Minibinder variants against a plant fatty acyl-CoA reductase

The starting design is an 86-residue minibinder that lays its second and third helices against a fatty acyl-CoA reductase sequence from flowering plants (Mesangiospermae).

Target: MDFESITEFLANKTIFVTGATGFIAKILVEKILRIQPNVNKLYLLVRARDAQAAHVRLQHEVLAKELFKVVREKWGANFESFVSDKITVVAGDTSYENLGLTVDQLKEMHKDIDVVINVAATTKFDER

Starting design: PEREVRELKALMEEIEELAERGAASPREASDFVNALRMVIGAMKEDKDYSDEAKARILRFLIEYVRGIVERLRKRLAEMEAAAANN

Modelled complex:
């Protein structure tokens, strides 16, 4: 995948990210939010039993990390509204056929998604 | 951060080579490497971080990816040992 400017490439894009609590995914999410605030939407797939549990994992394992300090400072009091506008957490699991998602979720996501970033494979590289 | 970028790219090439030799799925290796390319591109366009901060993040990435490469090398060696016994 070659592009001359990742900032220009990502403008107005809807991006689906697997492995969103993983190390590489966290770096990517932070960078996208900071270098291209005009991204349309980031769907973050988080392994969790339901949407509320996925949201808690996102808050504690991703957004609370020190890596996000600079983007928090950039947006200040507006950080939470910016994140709410740009990020949709999806409770699912890449081991399931439909990622563990409802038909309605898949329909909505399929219409919107421009880019897929699949980094859940890091767990597969660690398998025996 | 030019040195760290070169080192990370070398590890990325090795991951794809190891996958071609059967240590991992070529598609999953390609997806992983493409994600790293996006990180590198984003670091180049990052105007908020100093070069020192970028290098620190890249060094954490390098250590992480080296661990993955080491596991893939071990997996390939195990596969080759198993083939020799057959």
């Amino acid at each position: 995948m070659d592009f001359e400017s990742i900032t220009e490439f990502l403008a107005n894009k809807t991006i689906f990210v697997t492995g969103a609590t993983g190390f590489i995914a966290k770096i990517l999410v932070e960078k996208i939010l900071r270098i291209q605030p005009n991204v349309n939407k980031l769907y973050l797939l988080v392994r969790a039993r339901d949407a509320q549990a996925a949201h808690v994992r996102l808050q504690h394992e991703v957004l609370a990390k020190e890596l996000f300090k600079v983007v928090r400072e950039k947006w200040g009091a507006n950080f939470e509204s910016f994140v709410s506008d740009k990020i949709t957490v999806v409770a699912g699991d890449t081991s399931y056929e439909n990622l563990g998602l409802t038909v309605d979720q898949l329909k909505e996501m399929h219409k919107d998604i421009d880019v897929v970033i699949n980094v859940a494979a890091t767990t597969k590289f660690d398998e025996r | 951060p030019e040195r760290e970028v070169r080192e990370l790219k070398a590890l990325m090439e090795e991951i794809e080579e190891l996958a071609e030799r059967g240590a991992a799925s070529p598609r999953e290796a390609s997806d992983f490497v493409n994600a790293l390319r996006m990180v590198i591109g984003a670091m180049k366009e990052d105007k908020d971080y100093s070069d020192e901060a970028k290098a620190r993040i890249l060094r954490f990435l390098i250590e992480y990816v080296r661990g993955i490469v080491e596991r893939l090398r071990k997996r390939l060696a195990e596969m080759e040992a198993a083939a020799a016994n057959n």

The binder's F32, L36, V39, L61 and Y64 cover a hydrophobic patch formed by target F23, I24, I27 and L28. Around it, binder E45 hydrogen-bonds to target S5 and T7, while the binder's loop residues D46 and D48 meet a positive patch at target K31 and R34.

All structures and binding effects here are computed, not measured. Each variant mutates the best binder so far, called the incumbent, and is compared with it.

1. What does F32L/D48Y do to the starting design? Predicted binding is weaker, so the start stays. Binder F32 lay against target I24, T122 and F125, and D48 formed a salt bridge with target R34. The variant cannot be placed reliably, and losing either the ring or the charge could be responsible.

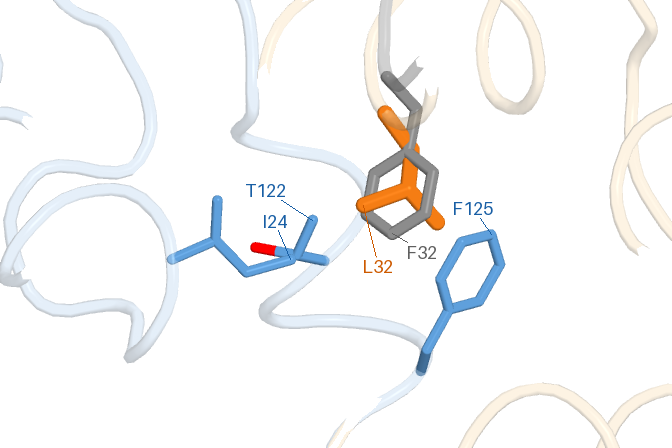
F32L is shown with the old side chain in gray, the new in orange, and target I24, T122 and F125 in blue. Throughout, dashed lines are the polar contacts of just the one model drawn; the text counts only contacts that most of the models share.

2. How does E45F fare? It ranks far lower and is dropped. Phenylalanine cannot make glutamate's hydrogen bonds to target S5, T7 and the nearby backbone. No dependable binding arrangement emerges, which suggests that this version of the interface relies on that polar anchor at the end of helix 2.

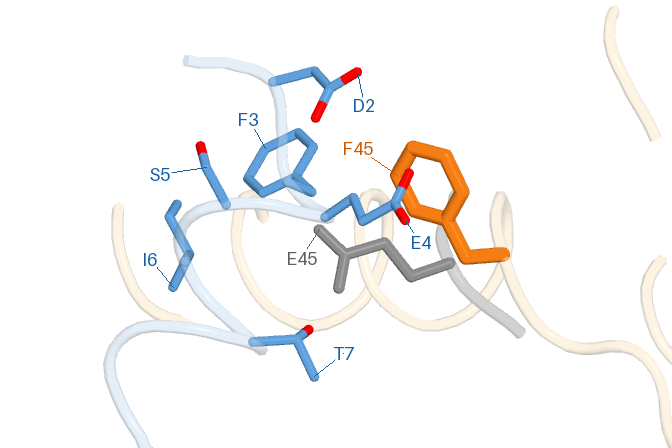
E45F appears beside target residues D2 through T7.

3. What about R37L/D48W? The pair is predicted to be very harmful and is discarded. Binder R37 only grazed target M1, whereas D48 paired with target R34. The lost salt bridge is the likelier cause, but neither mutation is tested alone and the variant's placement is uncertain.

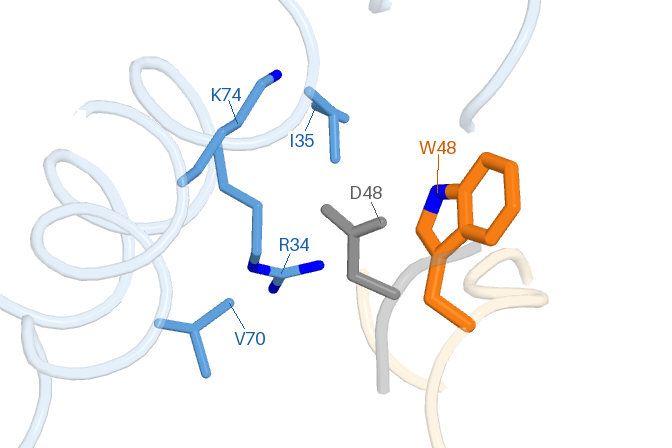
D48W is drawn with target R34, I35, V70 and K74.

4. What happens with F60E in helix 3? Predicted affinity increases greatly, and this becomes the incumbent. The phenylalanine hardly reached target F23, while the glutamate rests against it. That small difference does not explain so large a gain. Possibly an acid suits this edge position better than an exposed greasy ring.

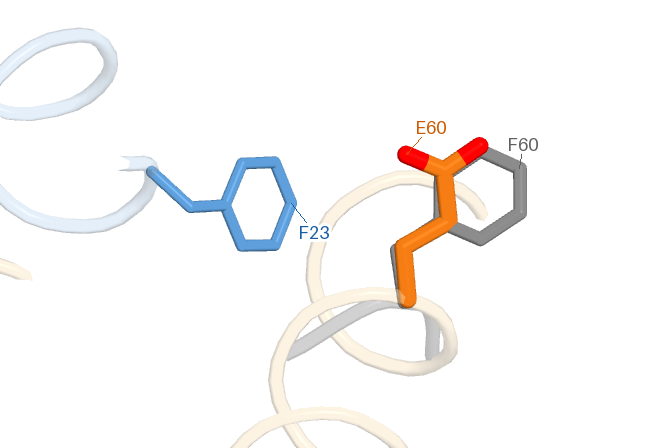
F60E is shown next to target F23.

5. Where does E45L/Y49K rank? Far lower, so neither mutation is kept. Leucine cannot reproduce the hydrogen bonds to target S5 and T7, and lysine puts a positive charge where tyrosine leaned on target R34 and V70. Lost bonds or repulsion could each contribute, though there is no trustworthy structure to check.

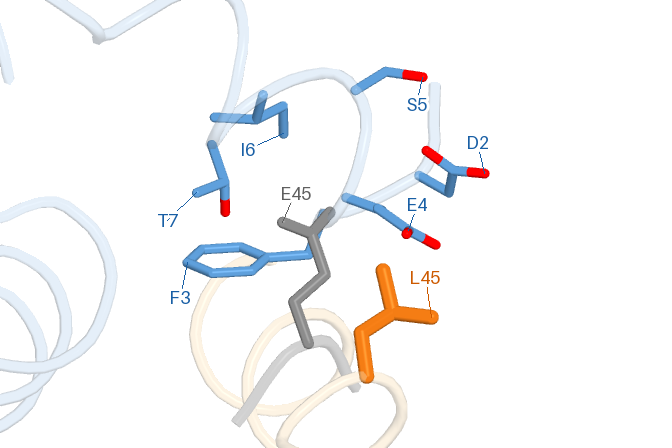
E45L appears with target residues D2 through T7.

6. What is the effect of A42L/L61M? It is expected to help, and both mutations join the incumbent. Leucine keeps alanine's contact with target K31 and also reaches target I6, while methionine touches target F23, I24 and I27 just as its predecessor did. Better filling at position 42 is a plausible reason, but the two effects cannot be separated.

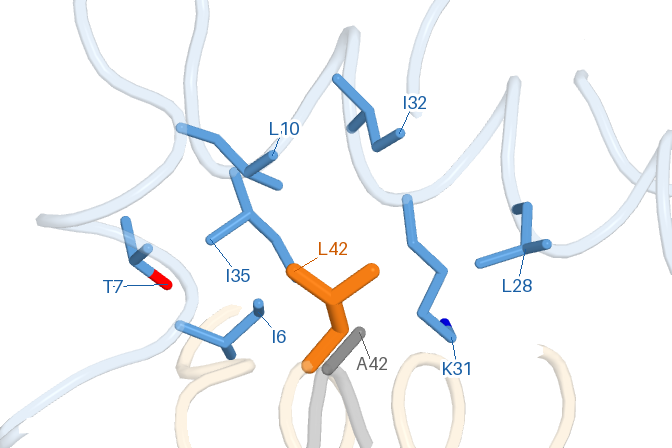
A42L is drawn among target I6, T7, L10, L28, K31, I32 and I35.

7. How does E60R/I68V compare? It ranks about level, and the incumbent stays. Arginine still meets target F23, and valine still meets target F125. Tolerance of the reversed charge suggests that the earlier gain at position 60 did not depend on an acid specifically.

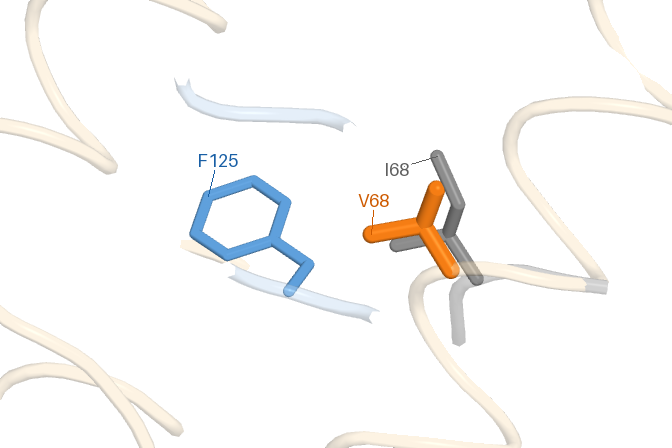
I68V is shown beside target F125.

8. What comes of V39I/I57Q? Predicted binding is stronger, making this the new incumbent. Isoleucine 39 retains target I27 and L28 and extends to target K31. Glutamine 57 stays against target I27 and adds a hydrogen bond to the same lysine. Either addition may account for the gain, which comes even though binder E45 loses its bonds to the target backbone.

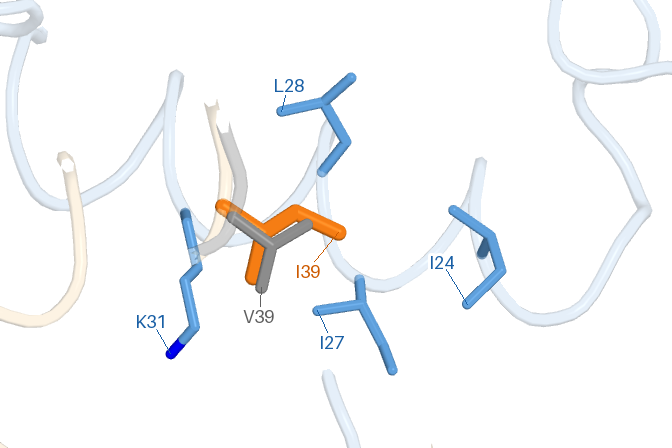
V39I appears with target I24, I27, L28 and K31.

9. What does G41K do in helix 2? It is predicted to be harmless but no help, and is not kept. Lysine settles against target I6, which glycine scarcely touched. Binder E45 regains its backbone bonds and binder R75 loses its packing against target D126, with no clear net effect.

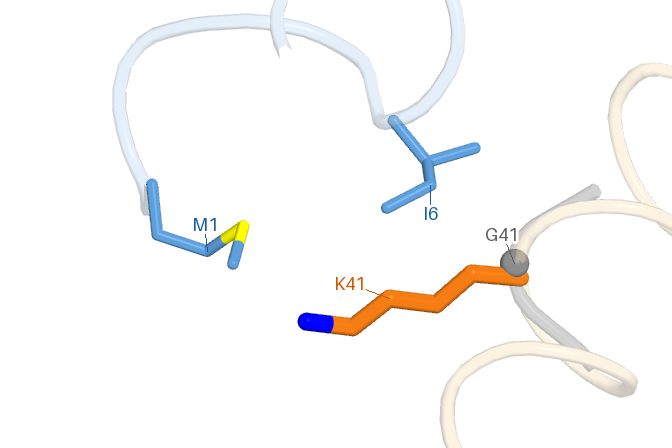
G41K is drawn near target M1 and I6.

10. And E28A/D31Q? Predicted affinity holds steady, so the incumbent remains. Alanine touches target F125 as glutamate did, and glutamine preserves aspartate's hydrogen bond to target N118. Neither negative charge appears necessary.

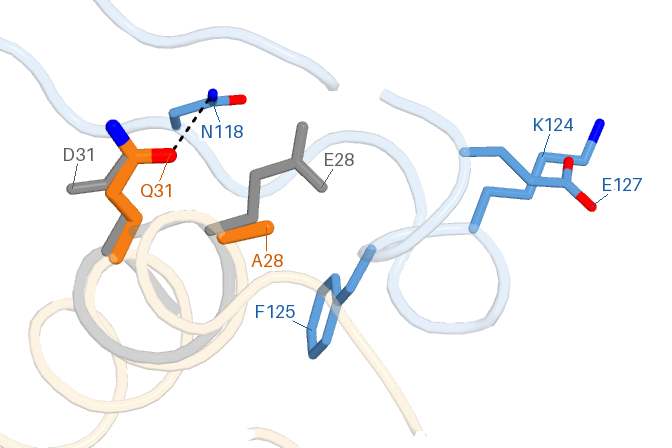
E28A and D31Q are shown with target N118, K124, F125 and E127.

11. How does E28I fare on its own? It ranks about the same and is set aside. Isoleucine takes over the contact with target F125 without finding another partner, so a greasier side chain seems to offer little here.

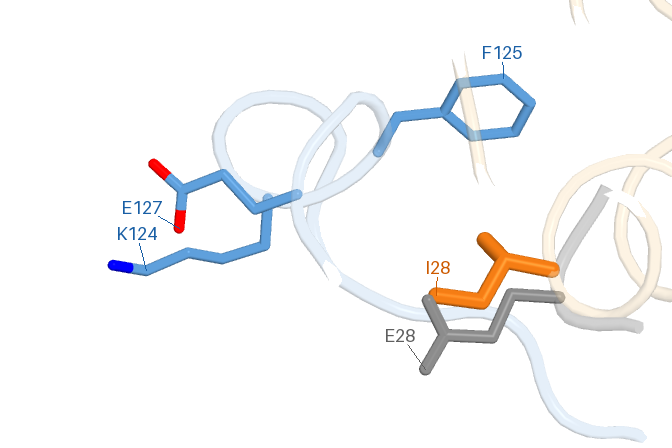
E28I appears beside target K124, F125 and E127.

12. What follows from A29L/G41L? The pair is expected neither to help nor to hurt, and is not adopted. Leucine 41 reaches target I6, but leucine 29 finds no lasting partner where alanine had brushed target F125. Binder F32 also loses that phenylalanine, so gains and losses may cancel.

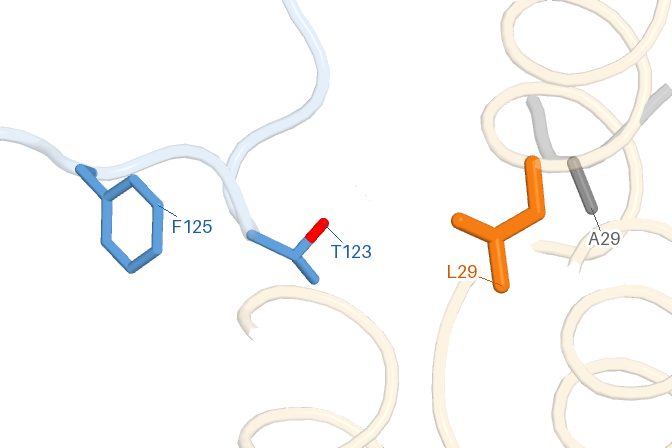
A29L is drawn with target T123 and F125.

13. What happens with E45S/R75N? Predicted binding is essentially unchanged, and the incumbent stands. Serine keeps a hydrogen bond to target T7 but gives up target S5. Asparagine loses arginine's bonds to the backbone of target F125 and D126, which therefore look dispensable in this design.

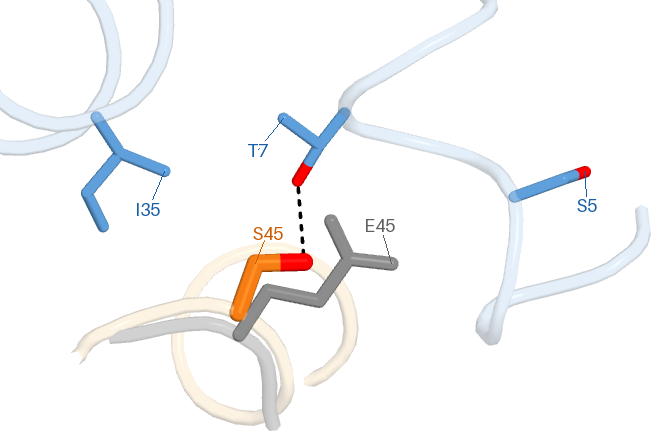
E45S is shown near target S5, T7 and I35.

14. Where does Y64T rank? About level with the incumbent, which is retained. Tyrosine spanned target F23, I24 and T122, while the smaller threonine reaches only the first. Binder D48 gains contact with target K74, but the contacts do not clearly explain why the ring can be spared.

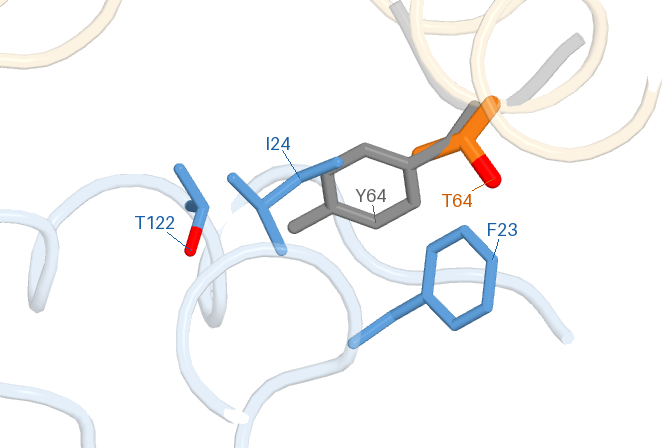
Y64T appears with target F23, I24 and T122.

15. What is the effect of F32M/E45S? It is predicted to be harmless, with no gain to carry forward. Methionine holds target I24 but lets go of target F125, and serine again bonds to target T7. A flexible hydrophobic chain can apparently stand in for the ring at position 32.

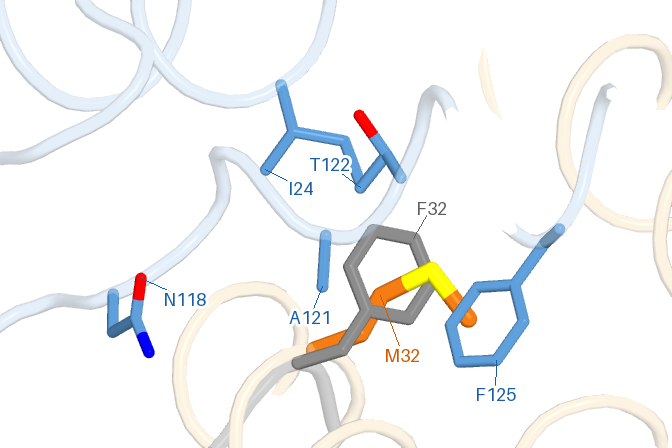
F32M is drawn among target I24, N118, A121, T122 and F125.

16. How about I15L/Y49F? Predicted affinity hardly moves, and the incumbent stays. Position 15, in helix 1, goes from no lasting contact to skimming target F125. Phenylalanine 49 keeps target R34 and adds target V70, suggesting that the ring suffices without tyrosine's hydroxyl.

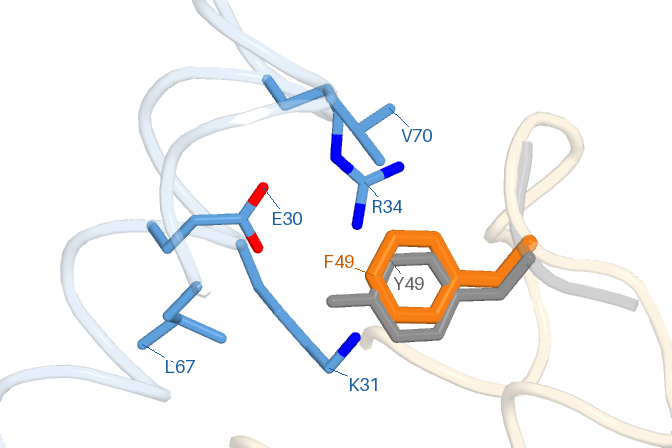
Y49F is shown with target E30, K31, R34, L67 and V70.

17. What does E45Y/Q57L do? It ranks much the same and is not kept. Tyrosine lies along target S5, I6 and T7 without glutamate's hydrogen bonds, and leucine keeps target I27 but cannot bond to target K31. The contrast with E45F suggests that the interface now depends less on position 45, although the side chains and accompanying mutations also differ.

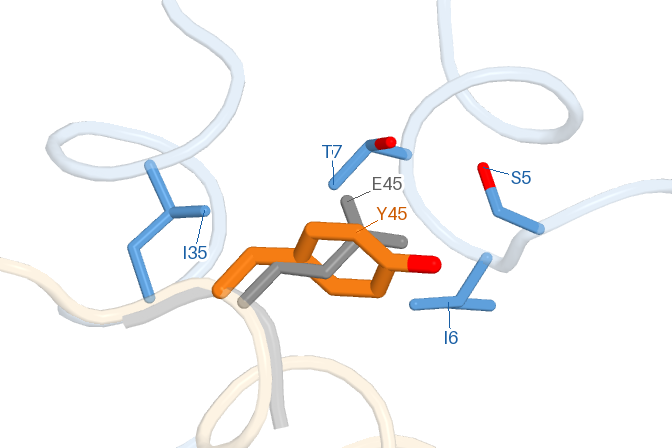
E45Y appears beside target S5, I6, T7 and I35.

18. How does E28F/R71H compare? Predicted binding is neither stronger nor weaker, leaving the incumbent in place. Phenylalanine extends position 28 from target F125 to target T122 and K124 as well. Histidine trades the salt bridge with target D126 for contact with target F125. Added packing may offset the lost charge pair, or neither may matter much.

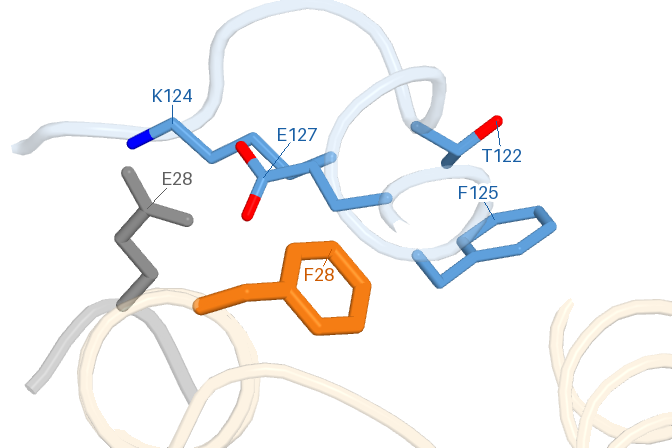
E28F is drawn with target T122, K124, F125 and E127.

19. What comes of A35V/E45V? The pair is expected to be neutral and is not adopted. Valine 35 turns alanine's faint touch on target V119 into a steady contact. Valine 45 makes no hydrogen bonds and only grazes target T7 and I35, again suggesting that this interface can spare the glutamate.

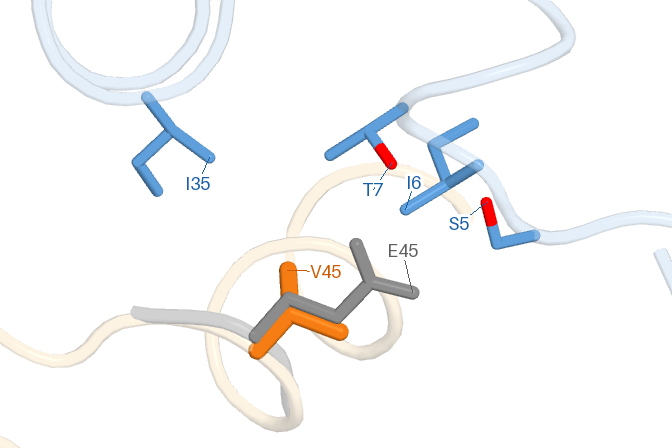
E45V is shown near target S5, I6, T7 and I35.

The best design overall is variant 8, which carries V39I/A42L/I57Q/F60E/L61M. It ranks far higher than the start, and its interface is predicted with confidence.

Final design: PEREVRELKALMEEIEELAERGAASPREASDFVNALRMIIGLMKEDKDYSDEAKARQLREMIEYVRGIVERLRKRLAEMEAAAANN

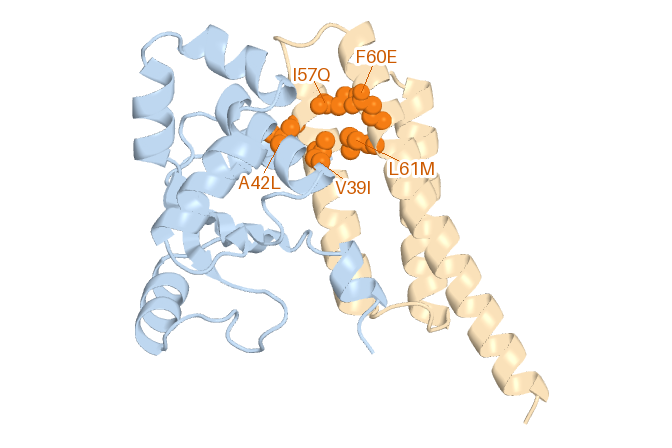
The whole final complex shows the target in pale blue and the binder in pale orange, with side chains that differ from the start as orange spheres.

Against this target, the predictions favor a well-filled hydrophobic face. Binder F32, L36, M38, I39, L42 and M61 cover target I6, I24, I27, L28 and the stem of target K31. Larger aliphatic side chains at binder positions 39 and 42 accompany predicted gains, though they share the credit with Q57 and M61. The clearest single preference is at binder position 60, where a long, charged side chain is favored over phenylalanine.

At the rim, the predictions favor keeping the binder's acidic D46 and D48 opposite target K31, R34 and K74, with an aromatic ring at binder position 49. Bulky aromatics at 48 and lysine at 49 are best avoided, although each is tested only in a pair. Glutamate is the safest choice at binder position 45: variants with phenylalanine or leucine there rank far lower in earlier designs, while those with serine, tyrosine or valine hold level in the improved one. Binder positions 28, 41, 64, 68, 71 and 75 tolerate the substitutions tried, and extra contacts there bring no predicted increase in affinity.